Scientist: The target is the Rib/alpha-like domain-containing protein from Limosilactobacillus balticus: DKYAPEGQTINTKTGVVPDPADGIKNKDELPAGTKYTWKDTPDVSTEGNKPATVVVTYPDGSRDEVPVTVHVTKPSTASD

The starting antibody Fv, numbered sequentially along each chain, is: VH: QVQLVQSGAEVKKPGSSVKVSCKASGYSFSEYATHWVRQAPGQGLEWIGYIIAKDGTTEYNQKFKDKATITADESTNTAYMELSSLRSEDTAVYYCARSTFWDSYWGQGTLVTVSS VL: DIQMTQSPSTLSASVGDRVTITCSASSSLLSIHWYQQKPGKAPKLLIYTTSKLDSGVPARFSGSGSGTEFTLTISSLQPDDFATYYCHQLNALPLTFGQGTKVEVK

Modelled complex:
């Protein structure tokens, strides 16, 4: 097999599309020139656990699709 | 079986252009990068760039950015490389390849000869 | 760019010899590939990810190394092994090859 990228849950706030690279746990085990993109932009408009897929593109142009969860919370209004 | 078949040899004048084709079969062409590599006579291998036909993503070696244009046609499973403003030092065999960390499949090579 | 430097550039050897080719990278790499090429033919993958033999490659070929230093070894050279060998990195763009090592009959 190719590399074995491992997904992890990303925490973000409503309205903030997170960096897809944050969804990959073991980036240090991947080639330095690896690029990370969203397959489809995650829905961050509402709270909840949103399924998403990170596309991992290696320098040779090969790709892996890694399912991750984007956990969306509203910013705290009580302490702001 | 994976197969990459390239267009035939070309003899060109300086200043002209050439378009080399690479027809793929036996795999999902659109999902893999198709790479181009050149080898000047008696010389080593140089990576030119690649294309991923599915979304048109290209990557180029900066050395060839103004020399080579890589394209693909999903409907025919064919990648192309066009070399512009040919000079004698562009004389080389040009290979296409599907090359990953896992495996490597190469076309037979296309000799492009540039002479006056 | 990551430069891949092979040593030696040319090697004269006899059938039965142990042949060692080295490849030095200008930056640390996760792994490299080794290719064999004979005149008039496309390169052929021998070893991927530093040490794993491609399908059908004879066991006399082996690869080792890590970081910036990598080695291809042919334990007992055979007539079919006279060829040019290239190391290749796919860890960073632009992808690069070593300059090649020609193994020729003594």

Colleague: However plausible, the structures and binding effects here are computed, not measured.

Scientist: What does heavy-chain Tyr50 to Phe do in CDR-H2?

Colleague: The prediction is essentially unchanged. Either ring rests against target Asp60 and Gly61, so the hydroxyl seems dispensable. Tyr stays.

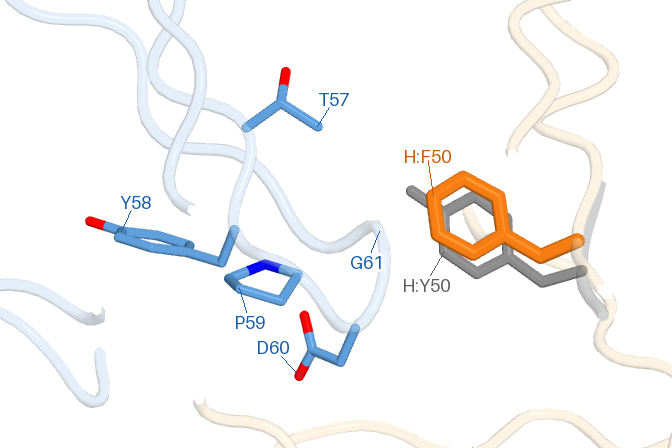
Heavy-chain Tyr50 to Phe near target Asp60 and Gly61, with the old side chain gray, the new one orange and target residues blue. The close-ups each come from a single predicted structure, whose polar contacts are dashed; the text goes by what most predictions agree on, which may be fewer bonds.

Scientist: And heavy-chain Ile52 to Phe, in the same loop?

Colleague: It ties in silico. Ile touches target Gly61, whereas the larger ring lies against target Arg63, apparently an even trade. Ile remains.

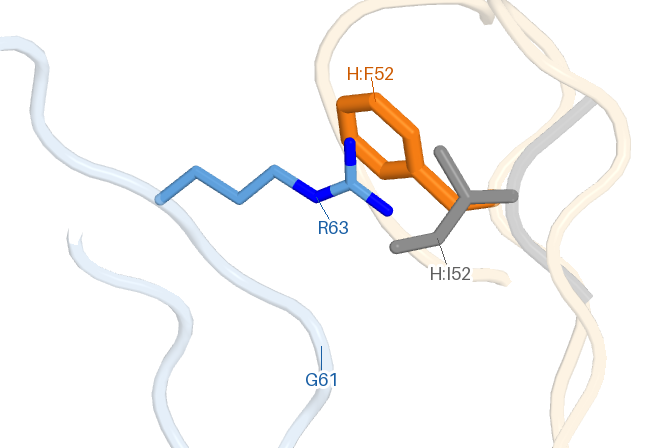
Heavy-chain Ile52 to Phe, with target Gly61 and Arg63.

Scientist: How about light-chain Asn91 to Gln in CDR-L3?

Colleague: That variant underperforms in silico and is dropped. The longer Gln reaches target Pro31, but the backbone hydrogen bond to target Gly33 disappears, and light-chain Leu30 loses touch with target Leu30 and Pro31. The extra length may disturb the local fit.

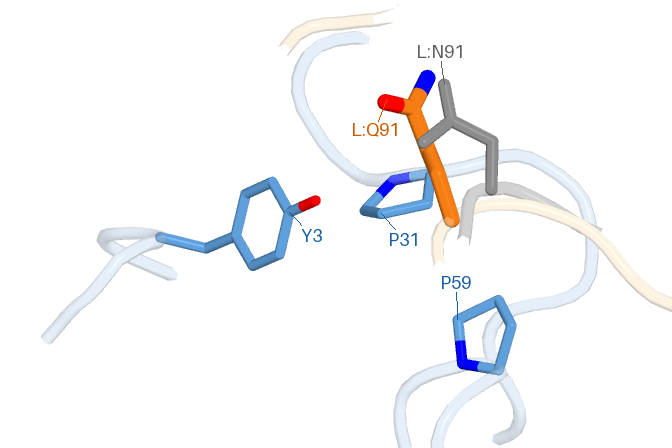
Light-chain Asn91 to Gln, with target Tyr3, Pro31 and Pro59.

Scientist: Suppose we combine heavy-chain Ala33 to Ser in CDR-H1 with heavy-chain Phe101 to Arg in CDR-H3?

Colleague: The pair comes out ahead in the prediction and becomes the incumbent. Ser still touches target Gly61 and adds a hydrogen bond to target Asp60's backbone. Arg gives up Phe's packing against target Tyr3 and Asp60, keeps the Tyr58 contact and backbone bond to Asp60, and forms a salt bridge with target Asp64. Light-chain Asn91 loses its bond to target Gly33. Both new polar contacts could help, but this variant cannot separate them.

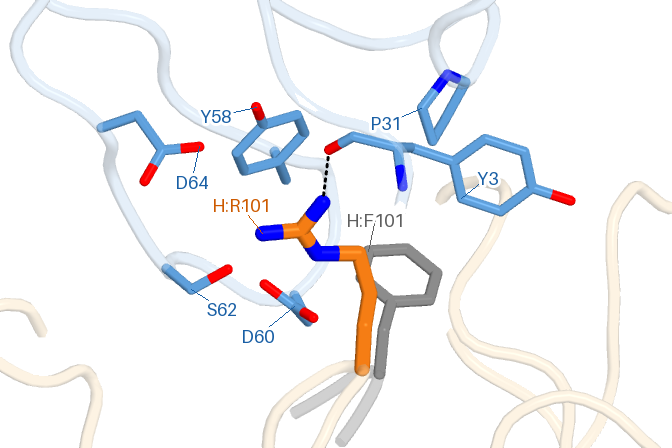
Heavy-chain Phe101 to Arg, with target residues including Tyr58, Asp60 and Asp64.

Scientist: What happens with light-chain Ser31 to Thr in CDR-L1?

Colleague: It outperforms the incumbent in silico and replaces it. Ser only grazes target Tyr3, while Thr hydrogen-bonds to it and packs against both it and target Lys2. Heavy-chain Trp102 also gains contact with target Tyr3. The added methyl probably fills space and steadies the hydroxyl.

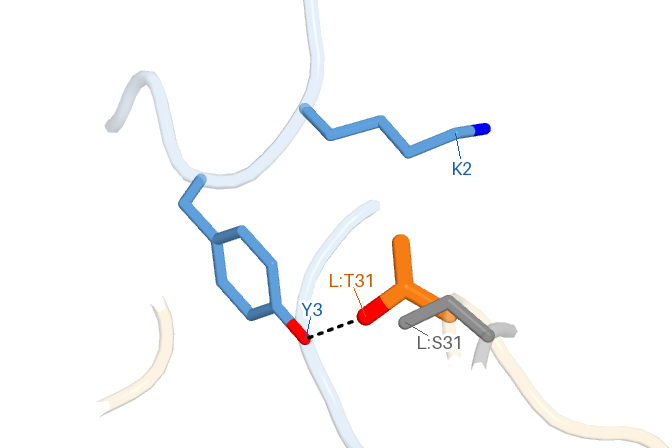
Light-chain Ser31 to Thr, with target Lys2 and Tyr3.

Scientist: Now heavy-chain Tyr50 to Phe together with heavy-chain Thr100 to Asn in CDR-H3?

Colleague: They draw level in the prediction, so neither is adopted. In this incumbent, Tyr50 hydrogen-bonds to the backbone of target Pro59 and Gly61. Phe cannot, but preserves the ring packing. Asn loosens Thr's contact with target Ser62. Neither loss appears to matter much.

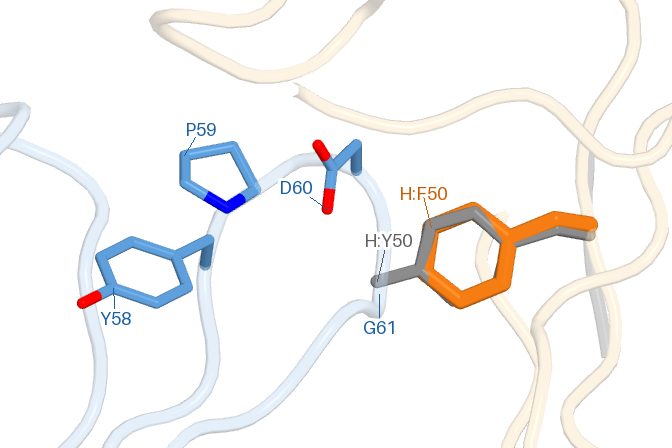
Heavy-chain Tyr50 to Phe, with target Tyr58 through Gly61.

Scientist: And heavy-chain Thr100 to Asn with light-chain Asn91 to Ser?

Colleague: This combination comes out behind in the prediction. Heavy-chain Asn100 again just brushes target Asp60 and Ser62, while light-chain Ser91 exchanges packing against target Pro31 for a hydrogen bond to target Tyr3. The previous variant tolerates Asn100, so suspicion falls on Ser91.

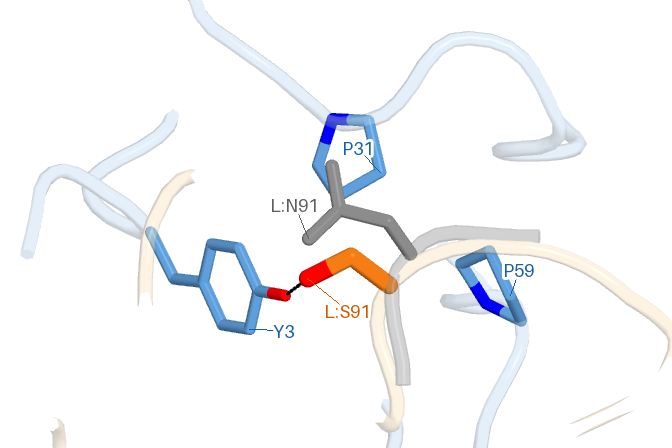
Light-chain Asn91 to Ser, with target Tyr3, Pro31 and Pro59.

Scientist: What if we revert heavy-chain Arg101 to Phe?

Colleague: It underperforms by a wide margin in silico. Phe contacts target Tyr3, Pro31 and Asp60, but cannot supply the salt bridge to Asp64 or the hydrogen bonds Arg makes to target Tyr58 and Ser62 in the incumbent. This isolates Arg's contribution and suggests that the pocket prefers a long, charged donor to a hydrophobic ring.

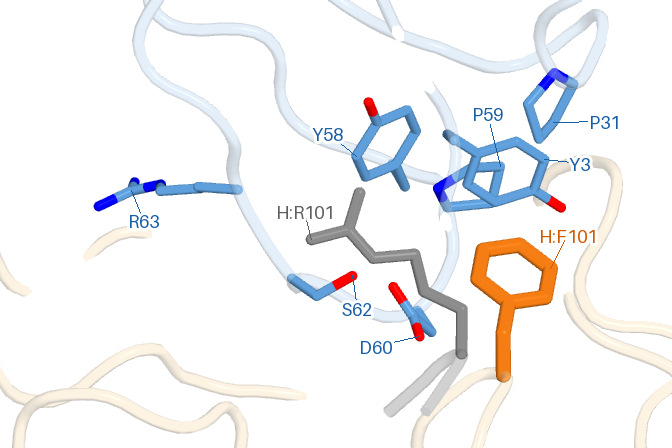
Heavy-chain Arg101 to Phe, with target residues including Tyr3, Tyr58 and Ser62.

Scientist: How does light-chain Leu93 to Arg fare in CDR-L3?

Colleague: The prediction puts it behind. Arg retains Leu's contact with target Pro59 and adds hydrogen bonds to the backbone of target Gly33, Tyr58 and Pro59. However, it brings positive charge beside target Lys35, and repulsion may outweigh those bonds.

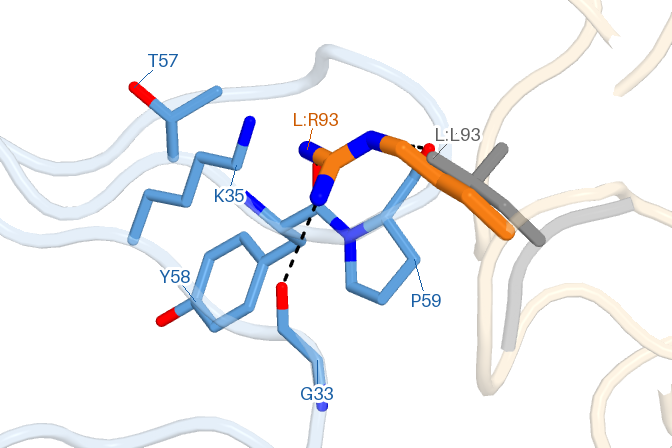
Light-chain Leu93 to Arg, with target residues including Gly33, Lys35 and Pro59.

Scientist: And light-chain Leu90 to Asn, in that same loop?

Colleague: It falls far behind in the prediction. Both side chains touch target Asp60, and Asn adds a hydrogen bond to it. Yet light-chain Thr31 and heavy-chain Trp102 lose interactions with target Tyr3, as does light-chain Leu30 with target Lys2. Leu's hydrophobic bulk may support the surrounding fit.

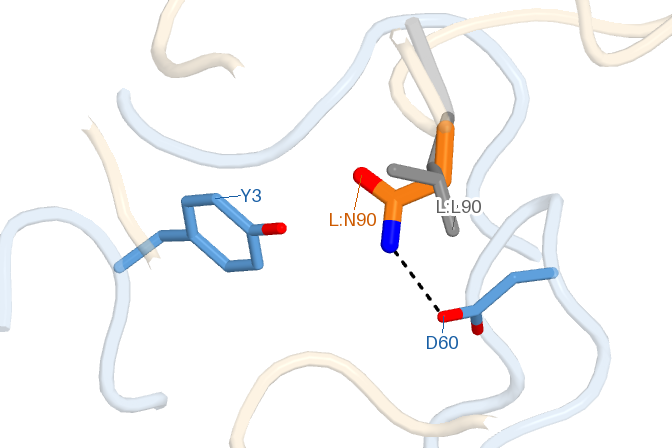
Light-chain Leu90 to Asn, with target Tyr3 and Asp60.

Scientist: What about heavy-chain Thr100 to Asn alone?

Colleague: It holds even in silico, and Thr stays. Packing against target Ser62 fades to a glancing touch at no evident cost, which strengthens the case against light-chain Ser91 in the earlier pair.

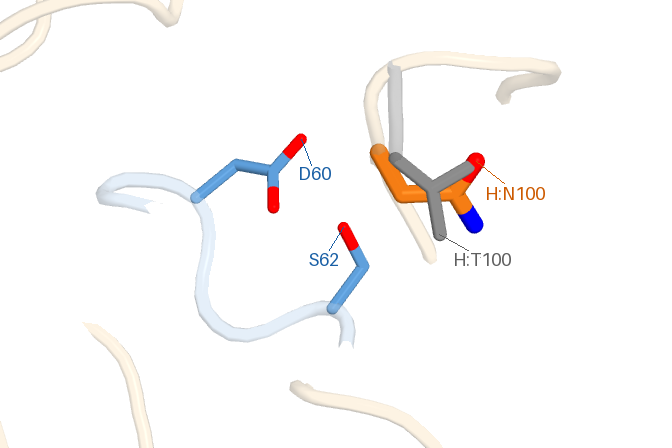
Heavy-chain Thr100 to Asn, with target Asp60 and Ser62.

Scientist: Take light-chain Leu30 to His in CDR-L1.

Colleague: That mutation underperforms badly in silico. Leu spans target Lys2, Tyr3 and Pro31, but His keeps only Tyr3, and light-chain Thr31 loses its hydrogen bond there. Light-chain Lys52 gains a salt bridge to target Asp1, evidently not enough. A polar, flat ring probably fits this patch less well.

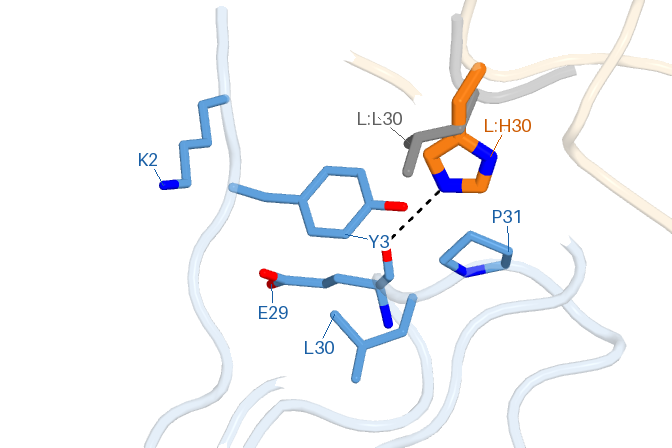
Light-chain Leu30 to His, with target residues including Lys2, Tyr3 and Pro31.

Scientist: What does heavy-chain Ser99 to Gly do in CDR-H3?

Colleague: It comes out far behind in the prediction. Both residues scarcely reach target Asp60, so direct contacts don't explain it. Heavy-chain Tyr50 and Thr100 lose interactions, though ones that seem expendable elsewhere. Gly may make the loop carrying heavy-chain Arg101 too flexible.

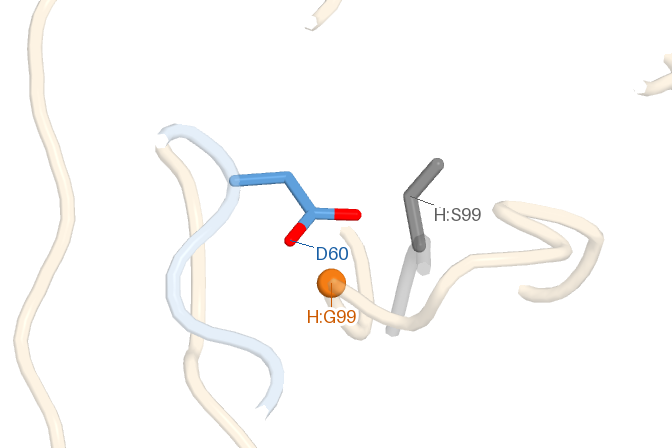
Heavy-chain Ser99 to Gly, with target Asp60.

Scientist: And heavy-chain Ser30 to Ala in CDR-H1, plus light-chain Asn91 to Ser?

Colleague: Together they underperform in silico. Heavy-chain position 30 makes no lasting target contact either way, while light-chain Ser91 merely skims target Tyr3, Pro31 and Pro59. Lost packing against Pro31 is again a plausible cause, although Ser91 is not isolated.

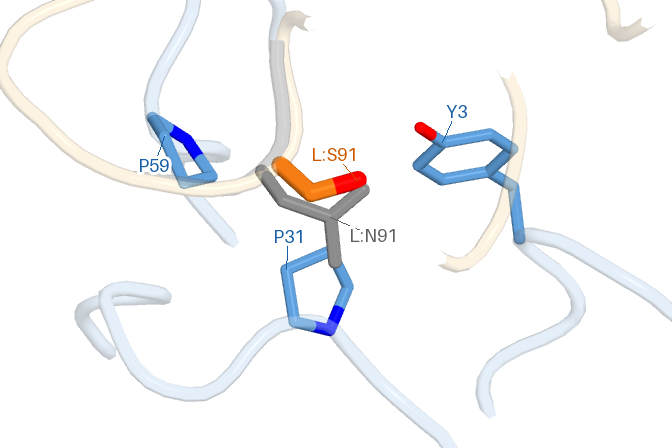
Light-chain Asn91 to Ser, with target Tyr3, Pro31 and Pro59.

Scientist: How about heavy-chain Thr57 to Phe in CDR-H2, with light-chain Leu90 to Asn?

Colleague: The prediction leaves this variant far behind. Thr hardly meets target Arg63, whereas Phe rests against target Lys35 and Thr57. Light-chain Asn90 again bonds to target Asp60, but heavy-chain Arg101 loses its backbone bond there. Asn90 alone is very costly, so Phe's own effect is unclear.

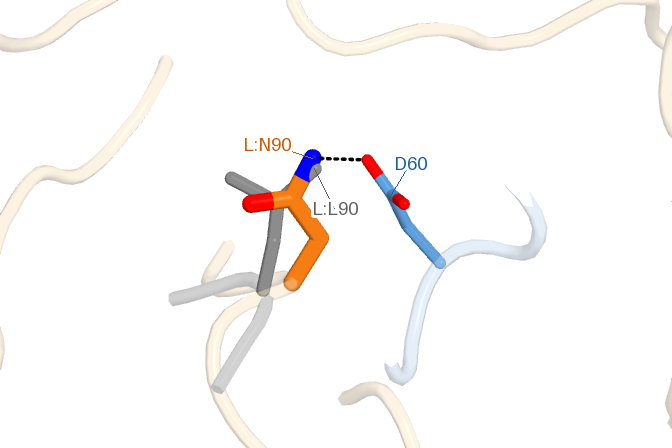
Light-chain Leu90 to Asn, with target Asp60.

Scientist: Which design is best overall?

Colleague: The incumbent carrying heavy-chain Ala33 to Ser, heavy-chain Phe101 to Arg and light-chain Ser31 to Thr. It far outperforms the start in silico, with a moderately confident modelled interface: VH: QVQLVQSGAEVKKPGSSVKVSCKASGYSFSEYSTHWVRQAPGQGLEWIGYIIAKDGTTEYNQKFKDKATITADESTNTAYMELSSLRSEDTAVYYCARSTRWDSYWGQGTLVTVSS VL: DIQMTQSPSTLSASVGDRVTITCSASSSLLTIHWYQQKPGKAPKLLIYTTSKLDSGVPARFSGSGSGTEFTLTISSLQPDDFATYYCHQLNALPLTFGQGTKVEVK

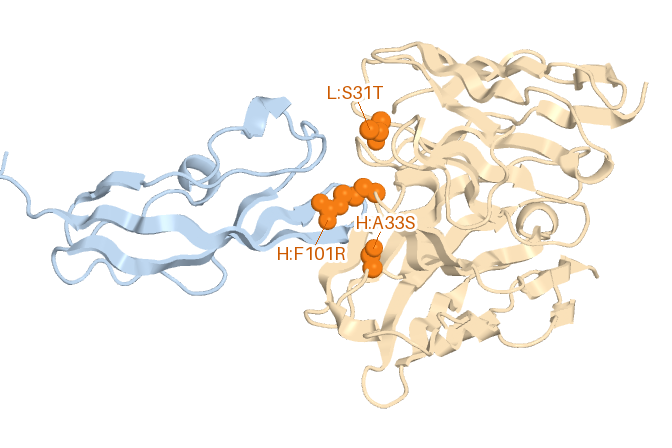
The final complex, with the target pale blue, the binder pale orange and side chains that differ from the start as orange spheres.

Scientist: So what does this target want from a binder?

Colleague: The predictions favor surrounding its Tyr58 to Asp64 stretch. Heavy-chain Arg101 supplies positive charge for target Asp64 and hydrogen bonds nearby. Heavy-chain Ser33 and His35 bond to target Asp60's backbone, and either Tyr or Phe serves at heavy-chain 50. Acidic heavy-chain Asp55 and Glu59 pair with target Arg63 and Lys35, though neither is varied.

On the light chain, they favor hydrophobic Leu30 and small, branched Thr31 against target Lys2 and Tyr3, with Leu90, Asn91 and Leu93 preserved. They disfavor positive charge beside target Lys35, Gly at heavy-chain 99, and trading well-packed leucines for polar side chains, even when that adds hydrogen bonds.